# Fitting a minibinder to a MaoC-like domain

How does a small protein grip a surface that is partly greasy side chains and partly bare backbone? This site on a MaoC-like domain-containing protein poses both problems. Its helices display methionines, aromatic rings and small residues, while a neighbouring strand edge offers backbone hydrogen bonds.

Target sequence: MSVNSADLAVGTEIGSRTLEISRADLVKYAGASGDFNPIHWNDRFAREVELPGVIAHGMFTMGAAVQLVTDWIGDPGAVVSYGTRFTKPVPVADIDGAPGAVVEVTGVVGALNNDAGTARIDLTVTLDGQKVLVKAQAVVRLT

Starting binder, 65 residues: MSEERREALREFYRFNPAIVEAFAARLGIEDEEEAIEAAHEFFRQFRSAERVGGEVSIEFPPRRR

The two are predicted to dock like this:
Amino acid sequence: MSVNSADLAVGTEIGSRTLEISRADLVKYAGASGDFNPIHWNDRFAREVELPGVIAHGMFTMGAAVQLVTDWIGDPGAVVSYGTRFTKPVPVADIDGAPGAVVEVTGVVGALNNDAGTARIDLTVTLDGQKVLVKAQAVVRLT
Amino acid sequence: MSEERREALREFYRFNPAIVEAFAARLGIEDEEEAIEAAHEFFRQFRSAERVGGEVSIEFPPRRR
Repeated sequence: MSVNSADLAVGTEIGSRTLEISRADLVKYAGASGDFNPIHWNDRFAREVELPGVIAHGMFTMGAAVQLVTDWIGDPGAVVSYGTRFTKPVPVADIDGAPGAVVEVTGVVGALNNDAGTARIDLTVTLDGQKVLVKAQAVVRLT
Repeated sequence: MSEERREALREFYRFNPAIVEAFAARLGIEDEEEAIEAAHEFFRQFRSAERVGGEVSIEFPPRRR
């Protein structure tokens, strides 16, 4: 299914997704990414550098959030650019029977460029109602 | 390539399918492991930028076949 540019307007909602993050996910991601910074696995170390405890990798959150866009557009090659500023850490609690953190992702069309045939998608990425990414924006080519 | 590295690359893809697939499609990389390695190498350069206040901006090259 392709997105029809004639049906898009600024403010069009593209959907949402929920990211449930566990301590085990962070261990696996450390291995996968090669980022073994102790702030992602050692509570004592994280607190010594003034974090609230073990936090998720920022690129984990950023990479997971853009999936909303590629699912919506249907063609991952349509993504021209994607960027964000990291504003708050994502603490991941060490708890049994529940996710350590729950991050919510929603997306809307923030701008349309008819000359370039593109849409800018603005992502809202929150933990407990607080943004963890700001200016999280993907530009996609519409066709 | 070692088996440990192959497993790490598969896990990276599992966590970041959208980014890997976007990068592969834009660069015209057909081999899965090559695409994952390219995306992984690209991500590695942003590790210091993912701190609070840091900024990451990905500009994909023009689409190729």

All structures and binding outcomes here come from computation, not measurement. Each mutant is built on the baseline, the best design so far, and compared with it.

## 1. What do R14Q and E55T do?

The modelled interaction is essentially unchanged, so neither swap is kept. In the binder's first helix, Arg14 sits near the like-charged target Lys28, whereas Gln14 makes no lasting contact. Binder strand position 55 only grazes target Thr84 and Arg85 with either side chain. Removing an apparent repulsion brings no net benefit here.

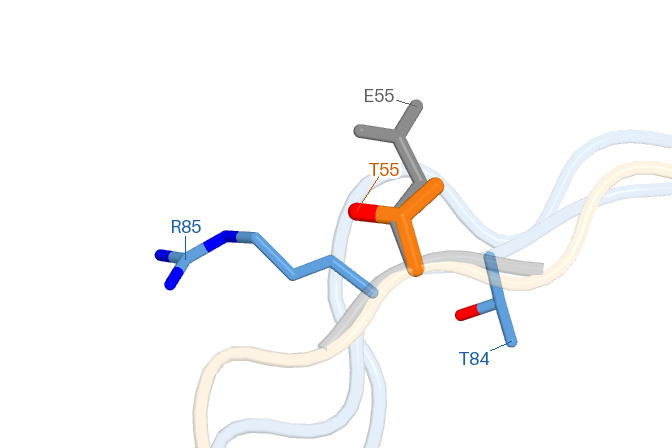
E55T beside target Thr84 and Arg85, with the old side chain gray, the new one orange and target residues blue. These views use one predicted model apiece and draw its polar contacts as dashes; the text counts only contacts that most of the models share.

## 2. How do N16L and E59I fare?

This mutant is predicted to bind far more tightly and becomes the baseline. Binder loop residue Asn16 hardly reaches the target, but Leu16 nestles against target Tyr29, Phe60, Gly63 and Ala64. Binder Ile19 also gains target Gly63, while strand position 59 stays peripheral. Replacing a polar amide with hydrocarbon at a nonpolar patch is the likeliest explanation, though neither swap is tested alone.

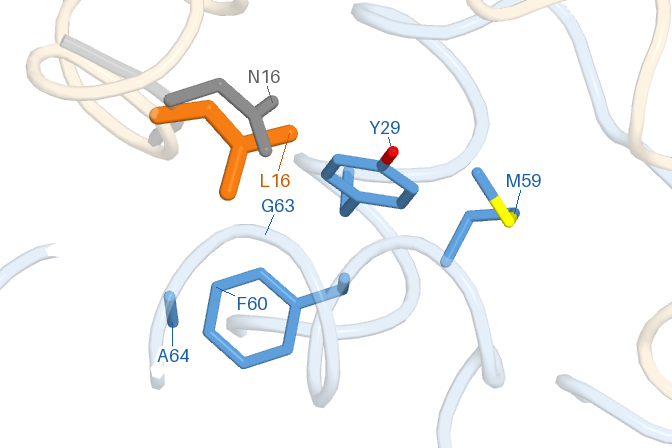
N16L among target Tyr29, Met59, Phe60, Gly63 and Ala64.

## 3. What follows from A8R and I19L?

The modelled interaction gets stronger, and both swaps join the baseline. In the binder's second helix, Ile19 rests on target Gly63, while Leu19 also reaches target Met59, Val66 and Tyr82. Binder position 8 skims target Gly31 and Ala32 either way, but nearby Glu11 and Phe12 now meet that alanine. Leucine's shape may better bridge the target's helix and strand, although the pair shares the credit.

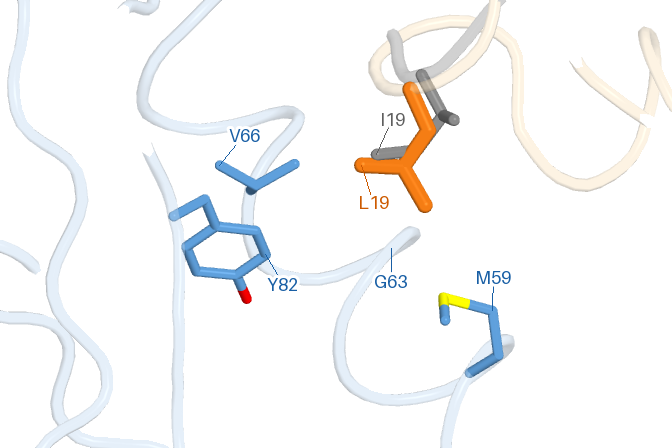
I19L with target Met59, Gly63, Val66 and Tyr82.

## 4. What happens with F15W and F60A?

Predicted binding is far weaker, and the baseline stands. Binder Phe15, in the first helix, lies against target Asp25, Lys28, Tyr29 and Phe60. The binder's own Phe60, just past its strand, covers target Val79, Val80 and Ser81. The mutant cannot be placed reliably, so crowding by tryptophan and lost packing from alanine remain conjectures.

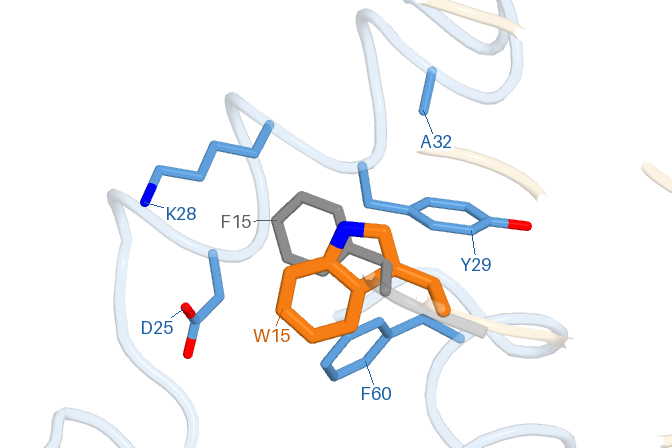
F15W near target Asp25, Lys28, Tyr29, Ala32 and Phe60.

## 5. How does the binder respond to A25Y and R26L?

It is predicted to bind much more weakly, so both swaps are dropped. In its second helix, Ala25 just brushes target Gly77, while Arg26 hydrogen-bonds to that glycine's backbone. Leucine's side chain cannot make this bond, and tyrosine adds considerable bulk. Either could matter, but no dependable binding arrangement emerges to show which.

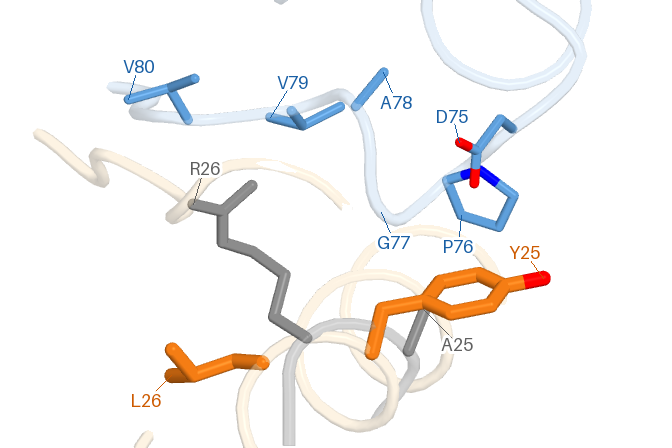
R26L and A25Y, overlaid on the earlier design's pose, beside target Asp75 through Val80.

## 6. What comes of F15I and R63H?

The modelled interaction gets weaker, leaving the baseline in place. Binder Ile15 retains the phenylalanine's partners except target Asp25. In the binder's tail, Arg63 forms a salt bridge with target Asp75 and hydrogen-bonds to the Gly77 backbone, whereas the shorter, mostly neutral His63 holds no steady contact. Binder Arg26 loses its Gly77 bond too, so a loosened polar edge may contribute.

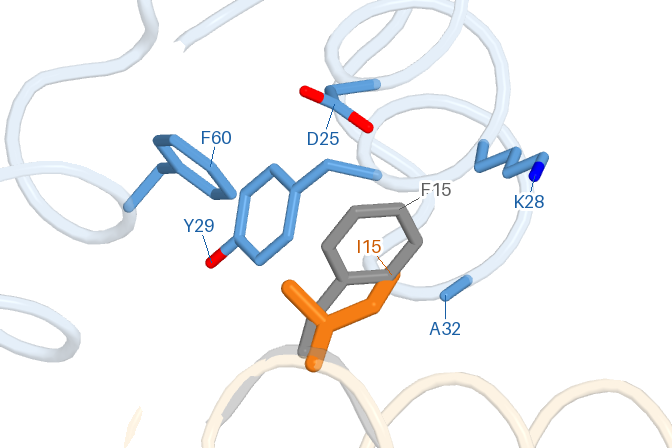
F15I beside target Asp25, Lys28, Tyr29 and Phe60.

## 7. Where do A18L and F46I lead?

They lead to far weaker predicted binding and are discarded. Binder Ala18, in the second helix, fits against target Val66, Gln67 and Thr70, while binder Phe46, in the third, leans on target Met59. Leucine may overfill a tight space, or isoleucine may miss the methionine. The mutant's placement is too uncertain to decide.

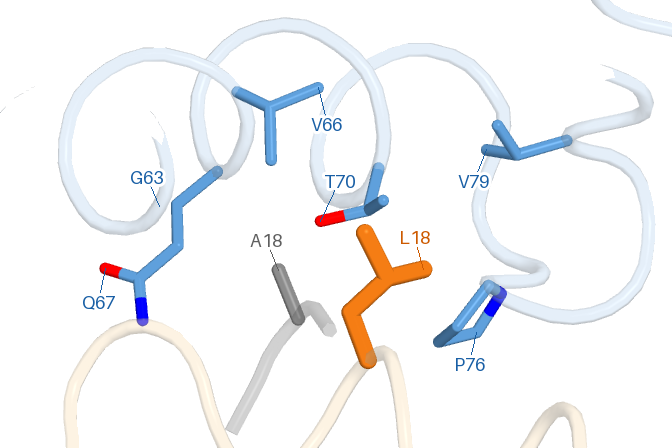
A18L with target Val66, Gln67, Thr70 and their neighbours.

## 8. What is the effect of F15Q and F60Q?

The modelled interaction becomes much weaker, and neither swap stays. Polar amides replace the binder rings that cover the patches around target Tyr29 and Val80, and no convincing complex results. Lost hydrophobic packing is plausible. Mutant 4 changes the same positions, so it cannot help separate their roles.

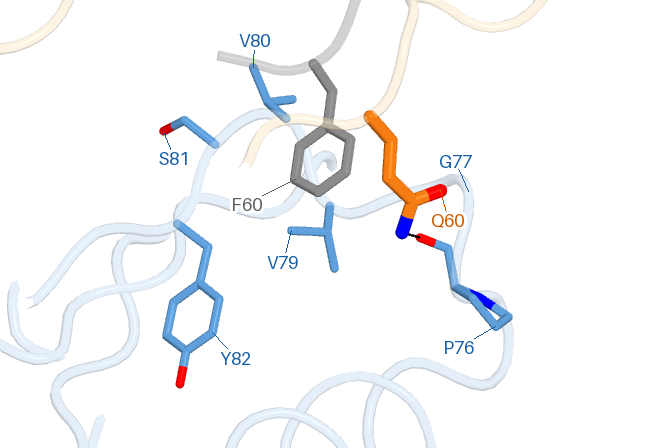
Binder swap F60Q beside target Val79, Val80, Ser81 and Tyr82.

## 9. How do F15A and S57H compare with the baseline?

Predicted binding is about the same, and the baseline is retained. Binder Ala15 still touches target Tyr29 and Phe60 but gives up Asp25 and Lys28. Binder Phe12 now reaches target Tyr29, perhaps compensating. Binder strand position 57 remains marginal beside target Tyr82 and Gly83. The ring at 15 appears dispensable, which casts suspicion on the loss of binder Phe60 in mutants 4 and 8.

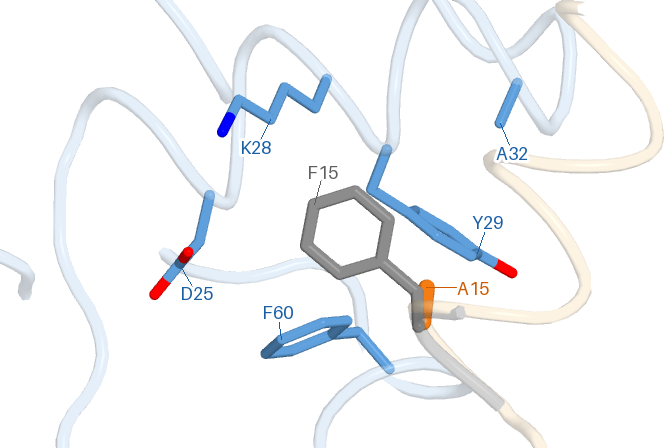
F15A near target Asp25, Lys28, Tyr29 and Phe60.

## 10. What do P17V and G53A change?

This mutant is predicted to bind far more weakly and is set aside. Binder Gly53 pairs backbone to backbone with target Phe86, a bond that Ala53 loses. At the start of the binder's second helix, Val17 loses proline's faint contact with target Gln67, and neighbouring Ala18 stops hydrogen-bonding to it. Glycine and proline have unusual conformational preferences, so either swap may distort the backbone.

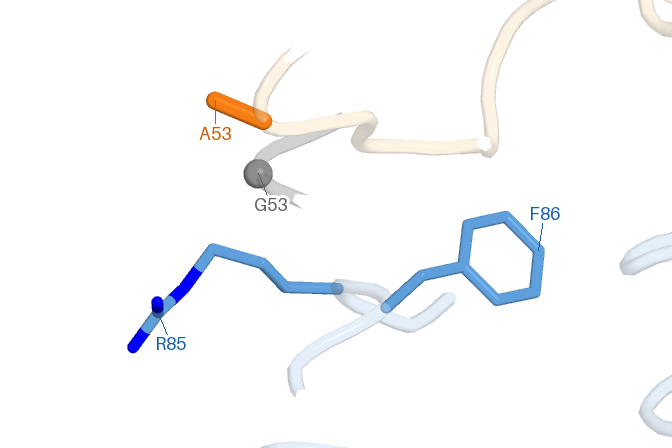
G53A beside target Arg85 and Phe86.

## 11. What happens with R8A and E11L?

The modelled interaction holds roughly steady, so the baseline keeps Arg8 and Glu11. In the binder's first helix, Leu11 preserves contact with target Ala32 and adds Lys28, while position 8 stays at the fringe. Binder Leu19 loses target Tyr82. That Arg8 can revert without net cost hints that I19L matters more in mutant 3.

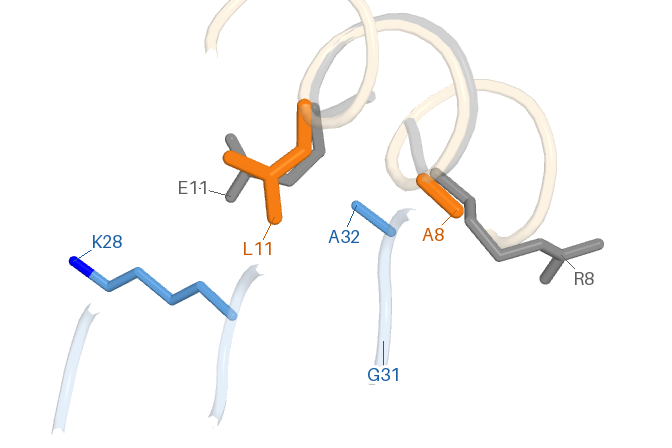
E11L and R8A with target Lys28, Gly31 and Ala32.

## 12. How do R51L and I59S fare?

Binding is predicted to weaken, and the pair is dropped. Binder loop residue Arg51 scarcely meets target Phe86, whereas Leu51 settles on target Ile39. Binder position 59 remains peripheral. However, binder Leu19 and Glu50 both lose target Met59, with Glu50 bonding to target His40 instead. The new contacts may come at the expense of more useful ones.

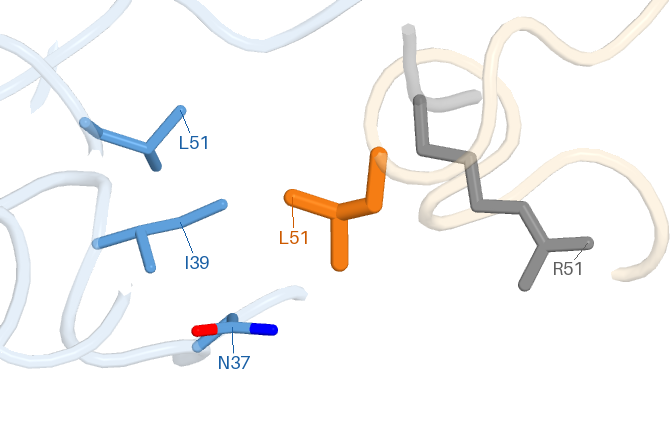
Binder swap R51L near the target's Asn37, Ile39 and Leu51.

## 13. What results from R47W and G54D?

The modelled interaction weakens, so the baseline carries on. Arg47, in the binder's third helix, hydrogen-bonds to the backbone of target Ser33 and Gly34. Trp47 lies against both and reaches target Met59, but lacks those bonds. Binder Asp54 keeps glycine's backbone pairing with target Phe86. Packing may be a poor substitute for arginine's bonds, though the aspartate could also carry a cost.

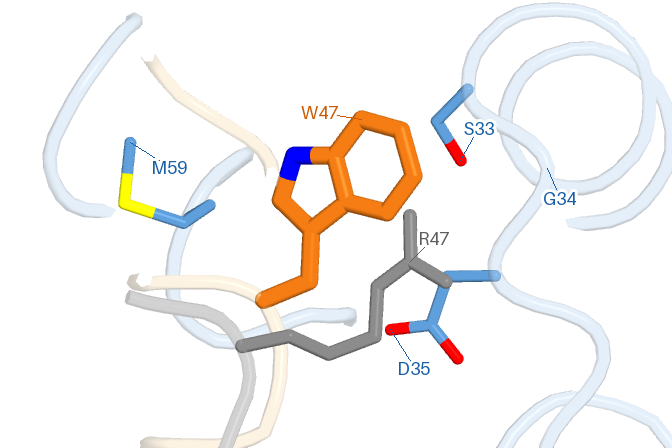
R47W with target Ser33, Gly34, Asp35 and Met59.

## 14. What do F12L and F15V do?

Together they weaken predicted binding greatly and are not adopted. In the binder's first helix, Leu12 keeps target Ala32 but trades Ser33 for Lys28, and Val15 loses target Asp25. Binder His40 and Arg47 lose hydrogen bonds to target Ala32 and Gly34, respectively. Since alanine is tolerated at 15, smaller size alone is an unlikely cause. Valine's branching next to the backbone may suit the helix poorly.

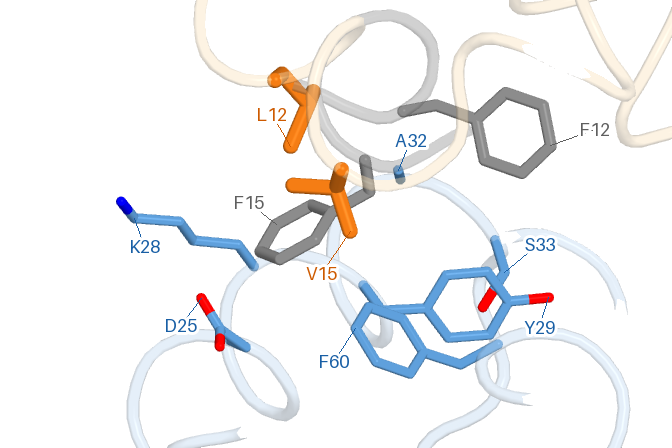
F15V and F12L beside target Lys28, Tyr29, Ala32, Ser33 and Phe60.

## 15. How does the binder respond to L16P and I58L?

Its modelled interaction gets far weaker, and both swaps are discarded. Binder Pro16 touches target Tyr29, Phe60 and Gly63, just as leucine does. On the binder's strand, Leu58 preserves pairing with target Tyr82 and adds target Met59. These contacts do not explain the drop. Proline may disturb the preceding helix, where binder Glu11, Phe12 and Phe15 all lose some packing.

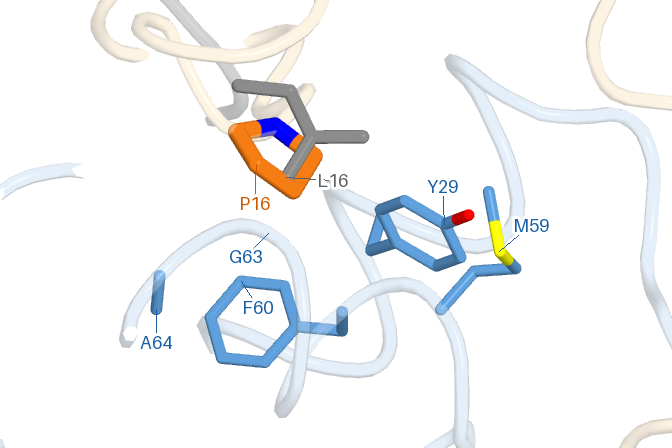
L16P among target Tyr29, Met59, Phe60, Gly63 and Ala64.

## 16. What follows from V56Y and F60Q?

Much weaker binding is predicted, and the baseline is unchanged. Binder strand residue Val56 tucks against target Met62 and Phe86 while pairing with Thr84, so tyrosine may be too large. No trustworthy pose is found for the mutant, as in the earlier cases where binder Phe60 and its packing around target Val80 are removed.

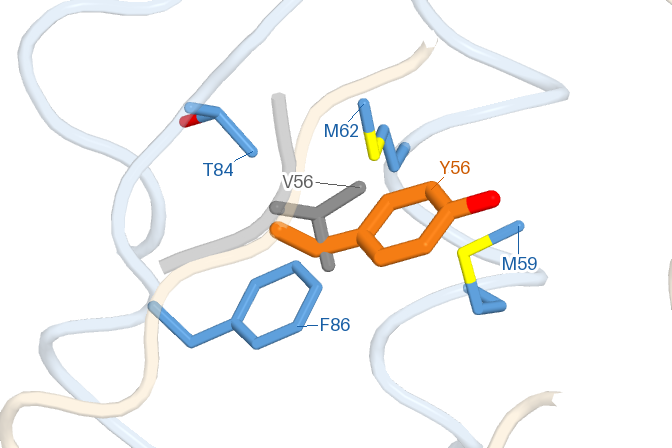
V56Y with target Met59, Met62, Thr84 and Phe86.

## 17. What comes of E11D and F15V?

The mutant is predicted to bind far more weakly and is not kept. The shorter binder Asp11 only skims target Ala32, where glutamate rests against it. Binder Val15 keeps target Tyr29 and Phe60 but loses Asp25 and Lys28. Farther away, binder Leu19 and Ile58 lose packing on target Met59 and Tyr82, respectively. Valine may again unsettle the helix, but its effect is not isolated.

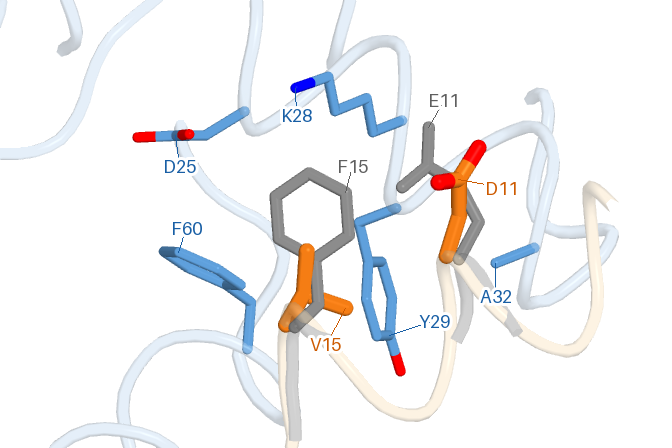
F15V and E11D near target Asp25, Lys28, Tyr29, Ala32 and Phe60.

## What this target wants from a binder

The best design is mutant 3, which carries A8R, N16L, I19L and E59I and is predicted to bind far more tightly than the start.

Final sequence: MSEERRERLREFYRFLPALVEAFAARLGIEDEEEAIEAAHEFFRQFRSAERVGGEVSIIFPPRRR

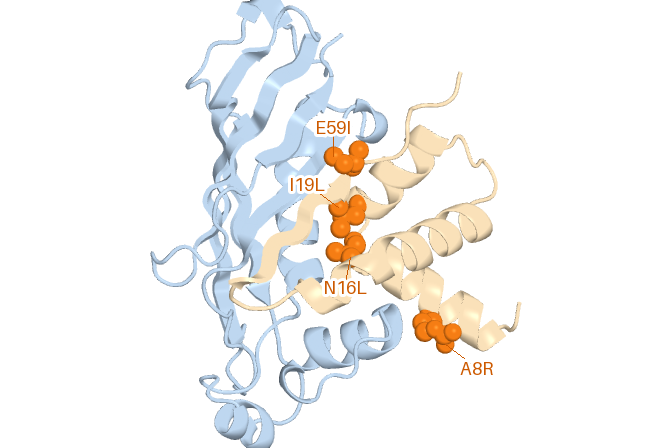
The final complex, with the target pale blue, the binder pale orange and side chains that differ from the start as orange spheres.

The predictions favor a hydrophobic centre, with leucines at binder positions 16 and 19 covering the patch formed by target Tyr29, Met59, Phe60, Gly63, Val66 and Tyr82. Alongside it, they favor a binder backbone paired with the target's edge from Val80 to Phe86, carrying glycine at 53, compact nonpolar side chains at 56 and 58, and phenylalanine at 60. At the rim, binder arginines 26, 47 and 63 supply hydrogen bonds to exposed target backbone, and Arg63 also pairs with target Asp75.

Binder positions 8, 14, 55 and 57 look tolerant, and 15 accepts alanine. The modelled results argue against valine or isoleucine at 15, proline at 16, extra bulk at 18 or 56, and replacing Pro17, Gly53, Phe60 or the rim arginines. Because every mutant combines two swaps, each of these preferences remains an inference.